The starting design was a 67-residue minibinder made of three strands followed by two helices, and its target was a RES domain-containing protein.

Target sequence: MGDPTRFAFFGSPKVPVLYGAETEKSAVAESILHDVPITGGRVNRDDYGDKLMGRVVVQRGLKLAAFMGGGFRTLGVEASNITLTDASRYEETVGWAEAAHQAGFDGCVWMSRQHNTDMAYVFFGDAGRVQEMDLVVDRTYGRAFAFPKDLDWLTDMCGSLRVDVLR

Starting binder: MEFEEEYGDDGDKKSFRAYEITSPRVFVIVPRLKRLRRLARRNGGDSSFLAFFAEEIEDRLEEEERR

Folding the sequences together gives this model.
Amino acid sequence: MGDPTRFAFFGSPKVPVLYGAETEKSAVAESILHDVPITGGRVNRDDYGDKLMGRVVVQRGLKLAAFMGGGFRTLGVEASNITLTDASRYEETVGWAEAAHQAGFDGCVWMSRQHNTDMAYVFFGDAGRVQEMDLVVDRTYGRAFAFPKDLDWLTDMCGSLRVDVLR
Amino acid sequence: MEFEEEYGDDGDKKSFRAYEITSPRVFVIVPRLKRLRRLARRNGGDSSFLAFFAEEIEDRLEEEERR
């Protein structure tokens, strides 16, 4: 089992979460690259090799929590690139996600680390929240980072972010 | 619909704006179905939500591979 992510592994039983974003770059940055400093770094095969990227069309109004009093700034770490702070912020952001879930939200929203105008999302997938019918998969699109062509794509995209993809 | 609500109390730093998302296209990241099934066996949990999306994406990718 991998490390906890910003919004994973809360609840009893654990609430399933689905990461997403407005762009391909932001979806990768906020999930696969979530522990990589904004100044650059590396990801190894364990970080991406078991991941897929899809495109969905949202079917109903999903009510998402954006954190007040520094909400987007609290979730978007880009300004300082302080790597040690990232770990402590993850513990805090898990607490925020749990509070949002307890308040009845379908998920959370924040501005992407790489693109301050791009929204990044996490959707809560437990009963009474986001259901399969709420997000229709666009079958004209798909990537699997175990596939050579998609790994090449990931390598090029991550290179633009100063991130080396270790094969 | 545009609507904002604040959720927080006693200055405990957990205040929210409610943001409504409708019908935009969203890029999502999910583990492979094989990985999700392994996690479900190990943890005894229900992976049906994520498995649904993984299966839909993998089915499309398998069709492309067979072309």
């Amino acid at each position: 089992m991998g490390d906890p992510t910003r919004f994973a592994f809360f609840g009893s039983p654990k609430v399933p979460v689905l990461y997403g974003a407005e762009t391909e770059k932001s979806a990768v940055a906020e999930s696969i690259l979530h522990d990589v400093p904004i100044t650059g770094g590396r990801v190894n095969r364990d970080d991406y090799g078991d991941k897929l990227m899809g495109r969905v069309v949202v079917q109903r109004g999903l009510k998402l929590a954006a954190f007040m009093g520094g909400g987007f700034r609290t979730l978007g770490v880009e300004a300082s690139n302080i790597t040690l702070t990232d770990a402590s912020r993850y513990e805090e952001t898990v607490g925020w996600a749990e509070a949002a879930h307890q308040a009845g939200f379908d998920g959370c929203v924040w501005m992407s680390r790489q693109h301050n105008t791009d929204m990044a999302y996490v959707f809560f997938g437990d009963a009474g929240r986001v259901q399969e019918m709420d997000l229709v998969v666009d079958r004209t699109y798909g990537r699997a980072f175990a596939f050579p062509k998609d790994l090449d794509w990931l390598t090029d995209m991550c290179g633009s972010l100063r991130v080396d993809v270790l094969r | 619909m545009e609507f904002e609500e604040e959720y927080g109390d006693d200055g405990d730093k957990k205040s929210f704006r409610a943001y409504e998302i409708t019908s935009p296209r969203v890029f999502v990241i999910v583990p492979r179905l094989k990985r999700l099934r392994r996690l479900a066996r190990r943890n005894g949990g229900d992976s049906s939500f994520l498995a649904f999306f993984a299966e839909e994406i993998e089915d499309r990718l398998e069709e492309e591979e067979r072309r």

The binder's second and third strands paired with target strands through backbone hydrogen bonds, while its last helix lay across the target's L18, L135 and the loop around R139. All structures and binding changes here were computed from predicted interfaces, not measured. Each design was made from the best one so far, called the template, and only improvements were carried forward. Edited positions always belong to the binder.

## Design 1: positions 53 and 57

Changing F to E at position 53 and I to E at position 57 was predicted to be very harmful. F53 had rested on the target's L18 and L135, and I57 on its L52 and G54. Neither glutamate kept a steady contact, probably because this greasy surface offers little to compensate a charge.

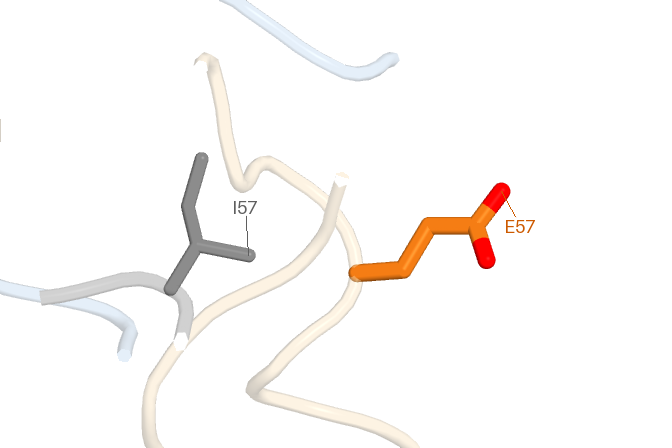
I57E, with the old binder overlaid on the new pose and no target residue near enough to draw; close-ups show old side chains gray, new ones orange and target residues blue. Only one of the repeated predictions is pictured each time, with dashes for its possible hydrogen bonds; the discussion ignores those that don't recur across predictions.

## Design 2: positions 29 and 59

I to W at position 29, with D to Q at position 59, was predicted to be harmless. Tryptophan kept the backbone bond to the target's Y19 and the contacts with A27 and S31, trading K51 and M53 for G20 and E30. The site apparently had room for a larger hydrophobe. Position 59 hardly met the target in either form.

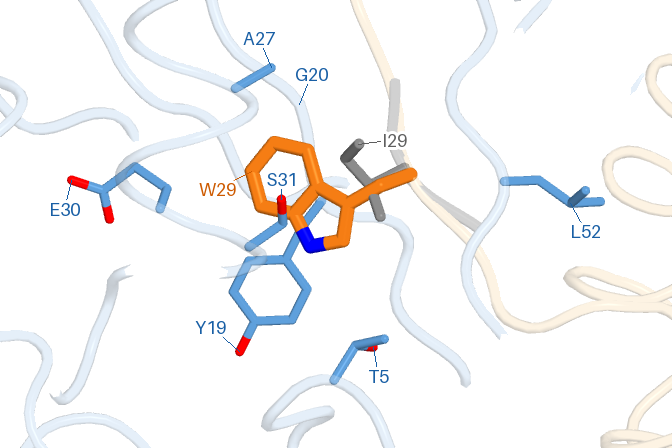
I29W among the target's Y19, G20, A27, E30 and S31.

## Design 3: positions 20 and 63

E to R at position 20 and E to N at position 63 were expected to neither help nor hurt. Either residue at 20 lay against the target's G61. Asparagine gave up the salt bridge to the target's R139, suggesting that this charge pair was dispensable.

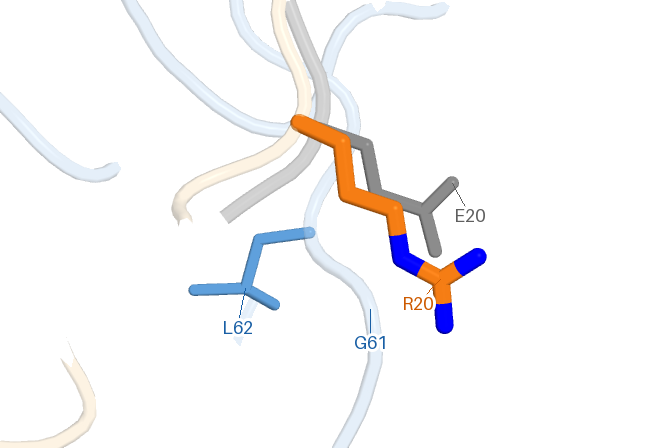
E20R beside the target's G61 and L62.

## Design 4: positions 24 and 32

With P to K at position 24 and R to N at position 32, the design outperformed the template in silico. Lysine kept the backbone bond to the target's V58, touched Y121 and added a salt bridge to E22. Asparagine preserved arginine's contacts with the target's D50 and L52. Neither edit was tested alone, and both entered the new template.

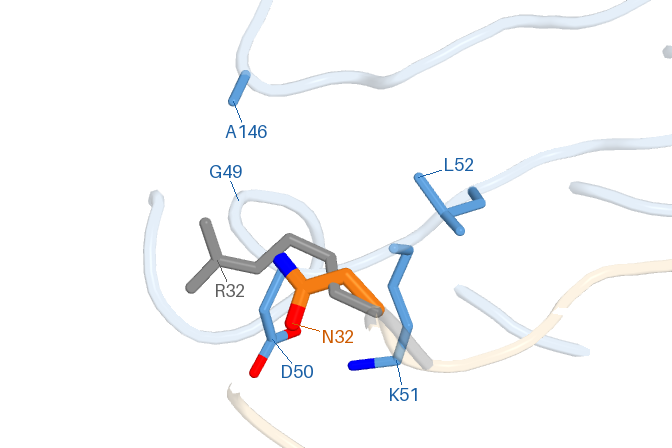
R32N near the target's D50, K51 and L52.

## Design 5: positions 7, 24, 49 and 52

Four edits together were predicted to be harmless: Y to H at position 7, K to R at 24, F to Y at 49 and F to R at 52. Histidine still touched the target's F105, R24 kept the bridge to its E22, and R52 stayed against its E132. Tyrosine kept a ring on the target's P16 and L18 and hydrogen-bonded to the backbone of V130, so much of the old chemistry survived.

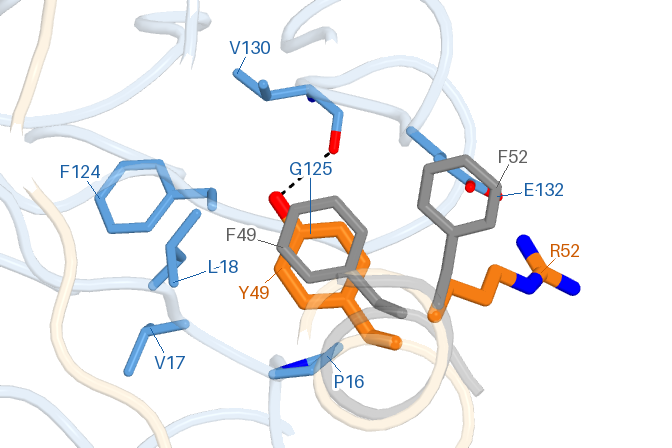
F49Y and F52R by the target's P16, L18, V130 and E132.

## Design 6: positions 26, 27, 53 and 59

V to Y at position 26, F to I at 27, F to L at 53 and D to Y at 59 were expected to hurt badly. V26 had nestled against the target's G20, A21, Y121 and F123, and of these tyrosine kept only Y121, perhaps being too bulky. I27 and L53 retained most of their predecessors' contacts and Y59 made no steady ones, so position 26 was a suspect, though not isolated.

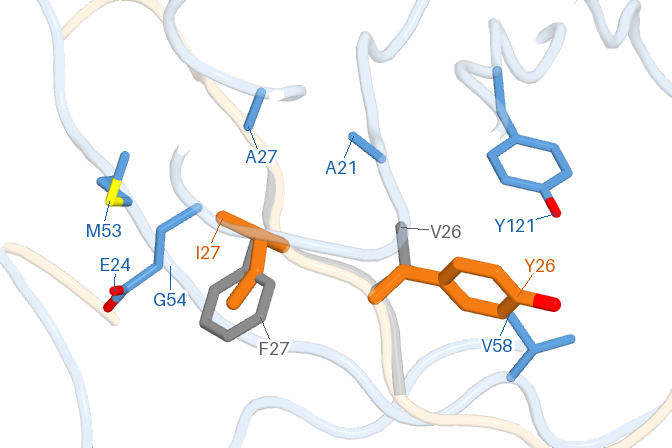
F27I and V26Y around the target's A21, E24, V58 and Y121.

## Design 7: positions 19, 27, 45 and 61

The combination of Y to R at position 19, F to L at 27, G to V at 45 and L to V at 61 was predicted to be helpful. Valine gave loop position 45 new contacts with the target's F9 and K14, and the binder's first helix reached the target's P4 and T5. The other three edits kept most or all of their old partners. The wider footprint may explain the gain, although no edit can take sole credit. All four joined the template.

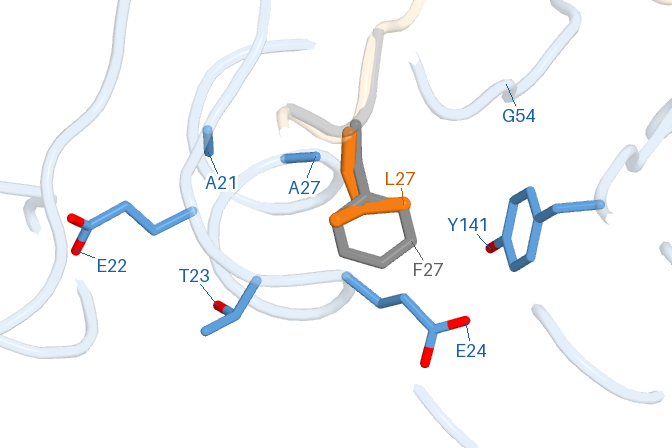
F27L against the target's A21, T23, E24 and Y141.

## Design 8: positions 23 and 52

S to G at position 23 and F to H at position 52 left predicted binding about level. Position 23 bonded to the target's V58 through its backbone, which glycine can also do. Histidine replaced phenylalanine against the target's E132.

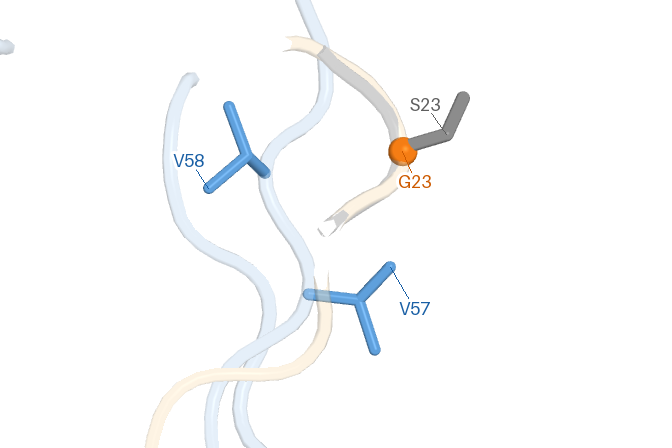
S23G alongside the target's V57 and V58.

## Design 9: positions 14, 26, 30 and 43

No real change was expected from K to R at position 14, V to L at 26, V to L at 30 and N to E at 43. Both leucines kept their strand pairing, with L26 still on the target's Y121 and F123, and L30 on its L18 and L52. Modest aliphatic growth seemed acceptable here. R14 stayed by the target's W96, and E43 by its T5.

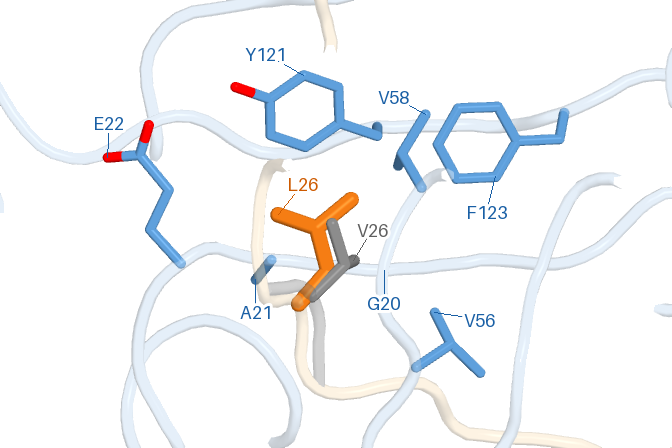
L replacing V at position 26, near the target's E22, Y121 and F123.

## Design 10: positions 14 and 22

Pairing K to R at position 14 with T to R at position 22 was predicted to be harmless. R14 remained on the target's W96, exchanging A99 for G95. R22 leaned on the target's R60 and G61, which threonine had only grazed, but the added contact brought no computed benefit.

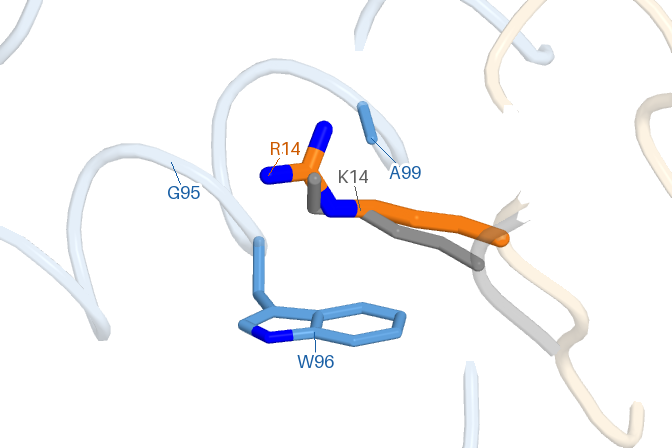
K14R next to the target's G95, W96 and A99.

## Design 11: positions 16 and 59

F to W at position 16 and D to R at position 59 matched the template in silico. Tryptophan occupied largely the same hydrophobic patch, including the target's A65, F67 and F105, gaining A103 and losing W96. R59 put a like charge near the target's R139 without an evident net cost.

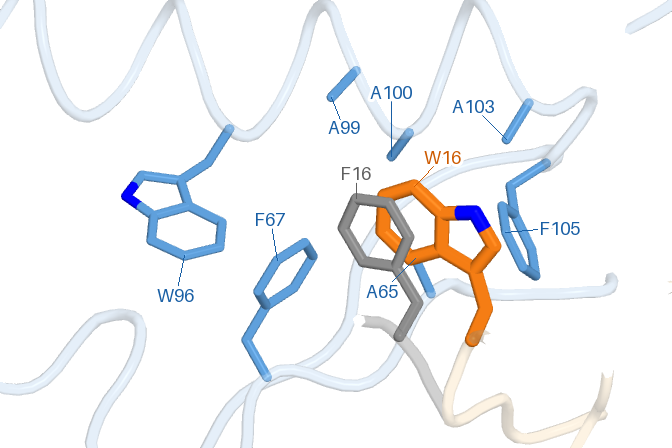
F16W among the target's F67, W96, A103 and F105.

## Design 12: positions 2 and 24

E to R at position 2, alongside K to Q at position 24, made little predicted difference. R2 only brushed the target. Glutamine kept the backbone bond to the target's V58 but lost the salt bridge to E22, which cast doubt on that bridge as the source of design 4's gain.

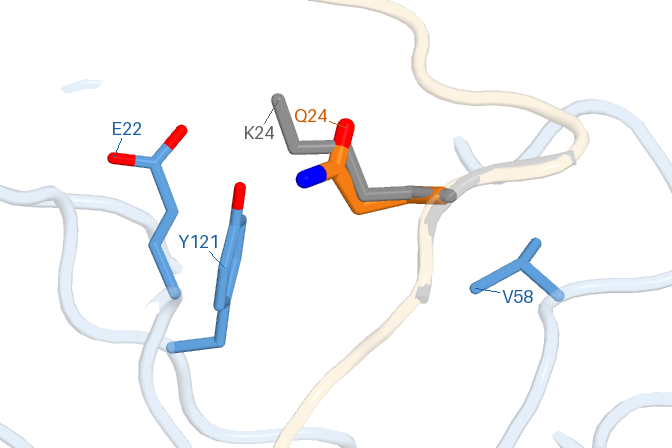
K24Q near the target's E22, V58 and Y121.

## Design 13: positions 43 and 46

After N to L at position 43 and D to Y at position 46, the design underperformed in silico. Leucine moved from the target's T5 to its F7. Aspartate had hardly touched the target, whereas tyrosine reached its P16, L18 and G125, the patch used by the binder's F49. Competition for that space is one possible cause, and the binder's I29 also lost its backbone bond to the target's Y19.

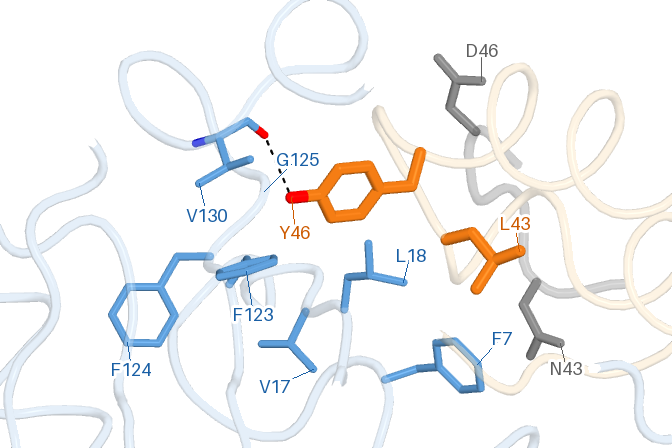
D46Y and N43L by the target's F7, L18 and G125, with the old binder overlaid on the new pose.

## Design 14: positions 22, 27, 30 and 58

A large predicted loss followed T to I at position 22, L to Y at 27, V to P at 30 and E to D at 58. I22 and Y27 added contacts, but P30 and D58 both fell away from the target's L52. Proline cannot donate a backbone hydrogen bond, and the pairing failed at binder positions 29, 30 and 32. A disrupted strand was the likeliest explanation.

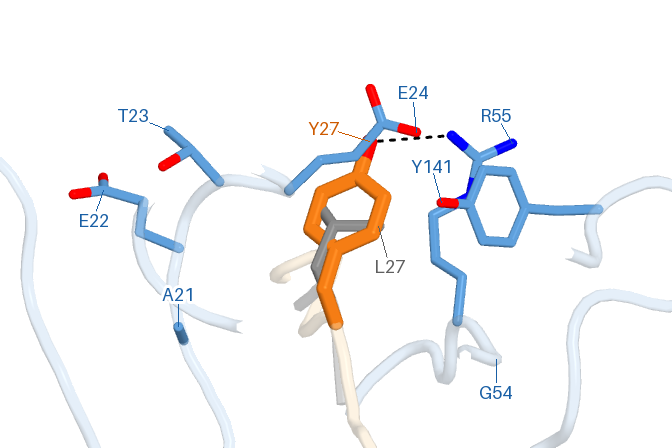
L27Y beside the target's E22, E24, R55 and Y141.

## Design 15: positions 25, 29, 49 and 50

R to F at position 25, I to G at 29, F to K at 49 and L to F at 50 were predicted to be very harmful. Glycine lost all of isoleucine's packing against the target's A27, S31, K51 and M53. K49 left the target's L18, while F50 left its A8 and F9. F25 gained contacts with the target's R55 and V57, but the lost hydrophobic packing probably mattered more.

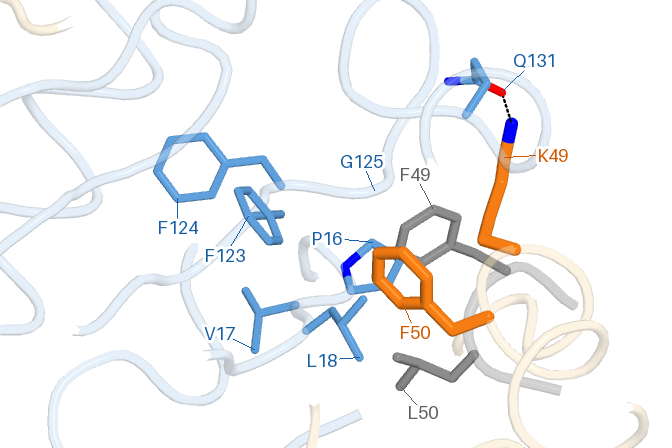
F49K and L50F near the target's P16, L18, G125 and Q131.

## Design 16: positions 53 and 56

F to V at position 53 with E to Q at position 56 was expected to be harmless. Valine touched only the target's V137, dropping L18, V56 and L135, and glutamine lost the salt bridge to R139. The binder's F49 picked up the target's L135, but the contacts did not fully explain this tolerance.

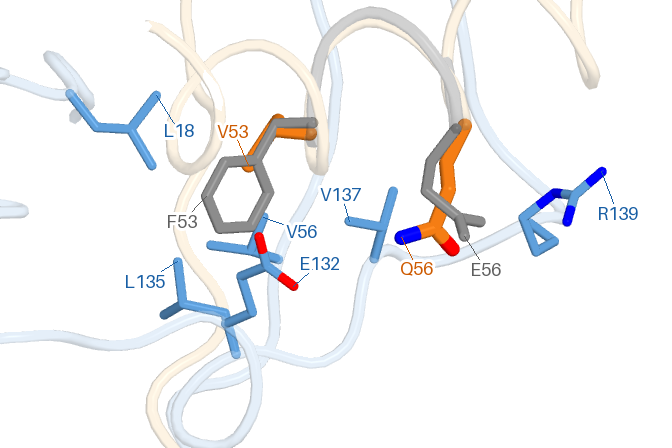
F53V and E56Q near the target's L135, V137 and R139.

## Design 17: positions 14, 22, 49 and 65

K to R at position 14, T to R at 22, F to L at 49 and E to R at 65 were expected to hurt. The first two had been neutral together in design 10, pointing toward the other pair. R65 still touched the target's F147, whereas L49 no longer reached its P16, L18 or V130. Losing the ring was a plausible cause.

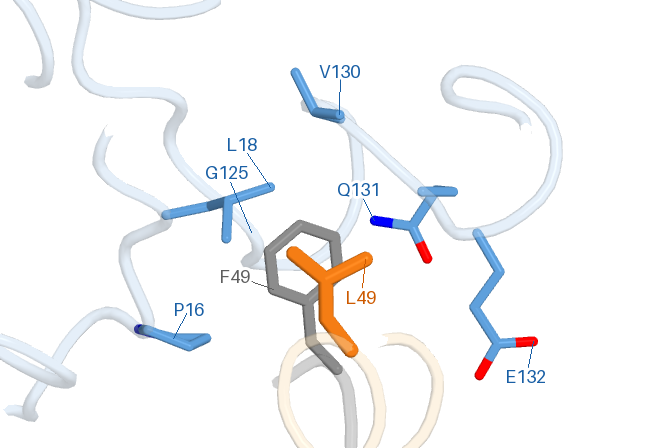
F49L with the target's P16, L18, V130 and E132.

## What the target wants

Design 7 was the best overall. It carried the six edits from designs 4 and 7, outperformed the start in silico and had a confidently predicted interface.

Final binder: MEFEEEYGDDGDKKSFRAREITSKRVLVIVPNLKRLRRLARRNGVDSSFLAFFAEEIEDRVEEEERR

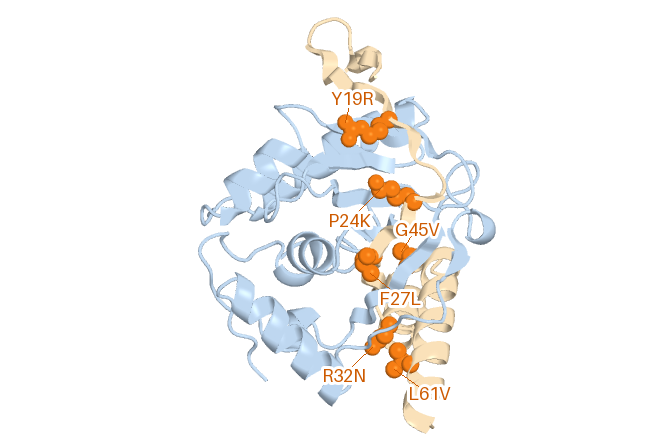
The whole final complex, with the target pale blue, the binder pale orange and side chains that differ from the start as orange spheres.

The predictions favored intact backbone pairing along binder positions 17 to 21 and 23 to 32, supported by hydrophobic side chains. That meant valine or leucine at 26 and 30, leucine at 27, and isoleucine or tryptophan at 29. They also favored an aromatic ring at 16 against the target's F67 and F105, another at 49 against its P16 and L18, and nonpolar residues at 53 and 57. Valine at 45 may have helped by extending the interface. Salt bridges from 24, 56 and 63 each appeared optional.

The substitutions to avoid were tyrosine at 26 or 46, glycine at 29, proline at 30, a nonaromatic residue at 49, and glutamates at 53 and 57. Each came with other edits, so these warnings remain inferences from the predicted losses.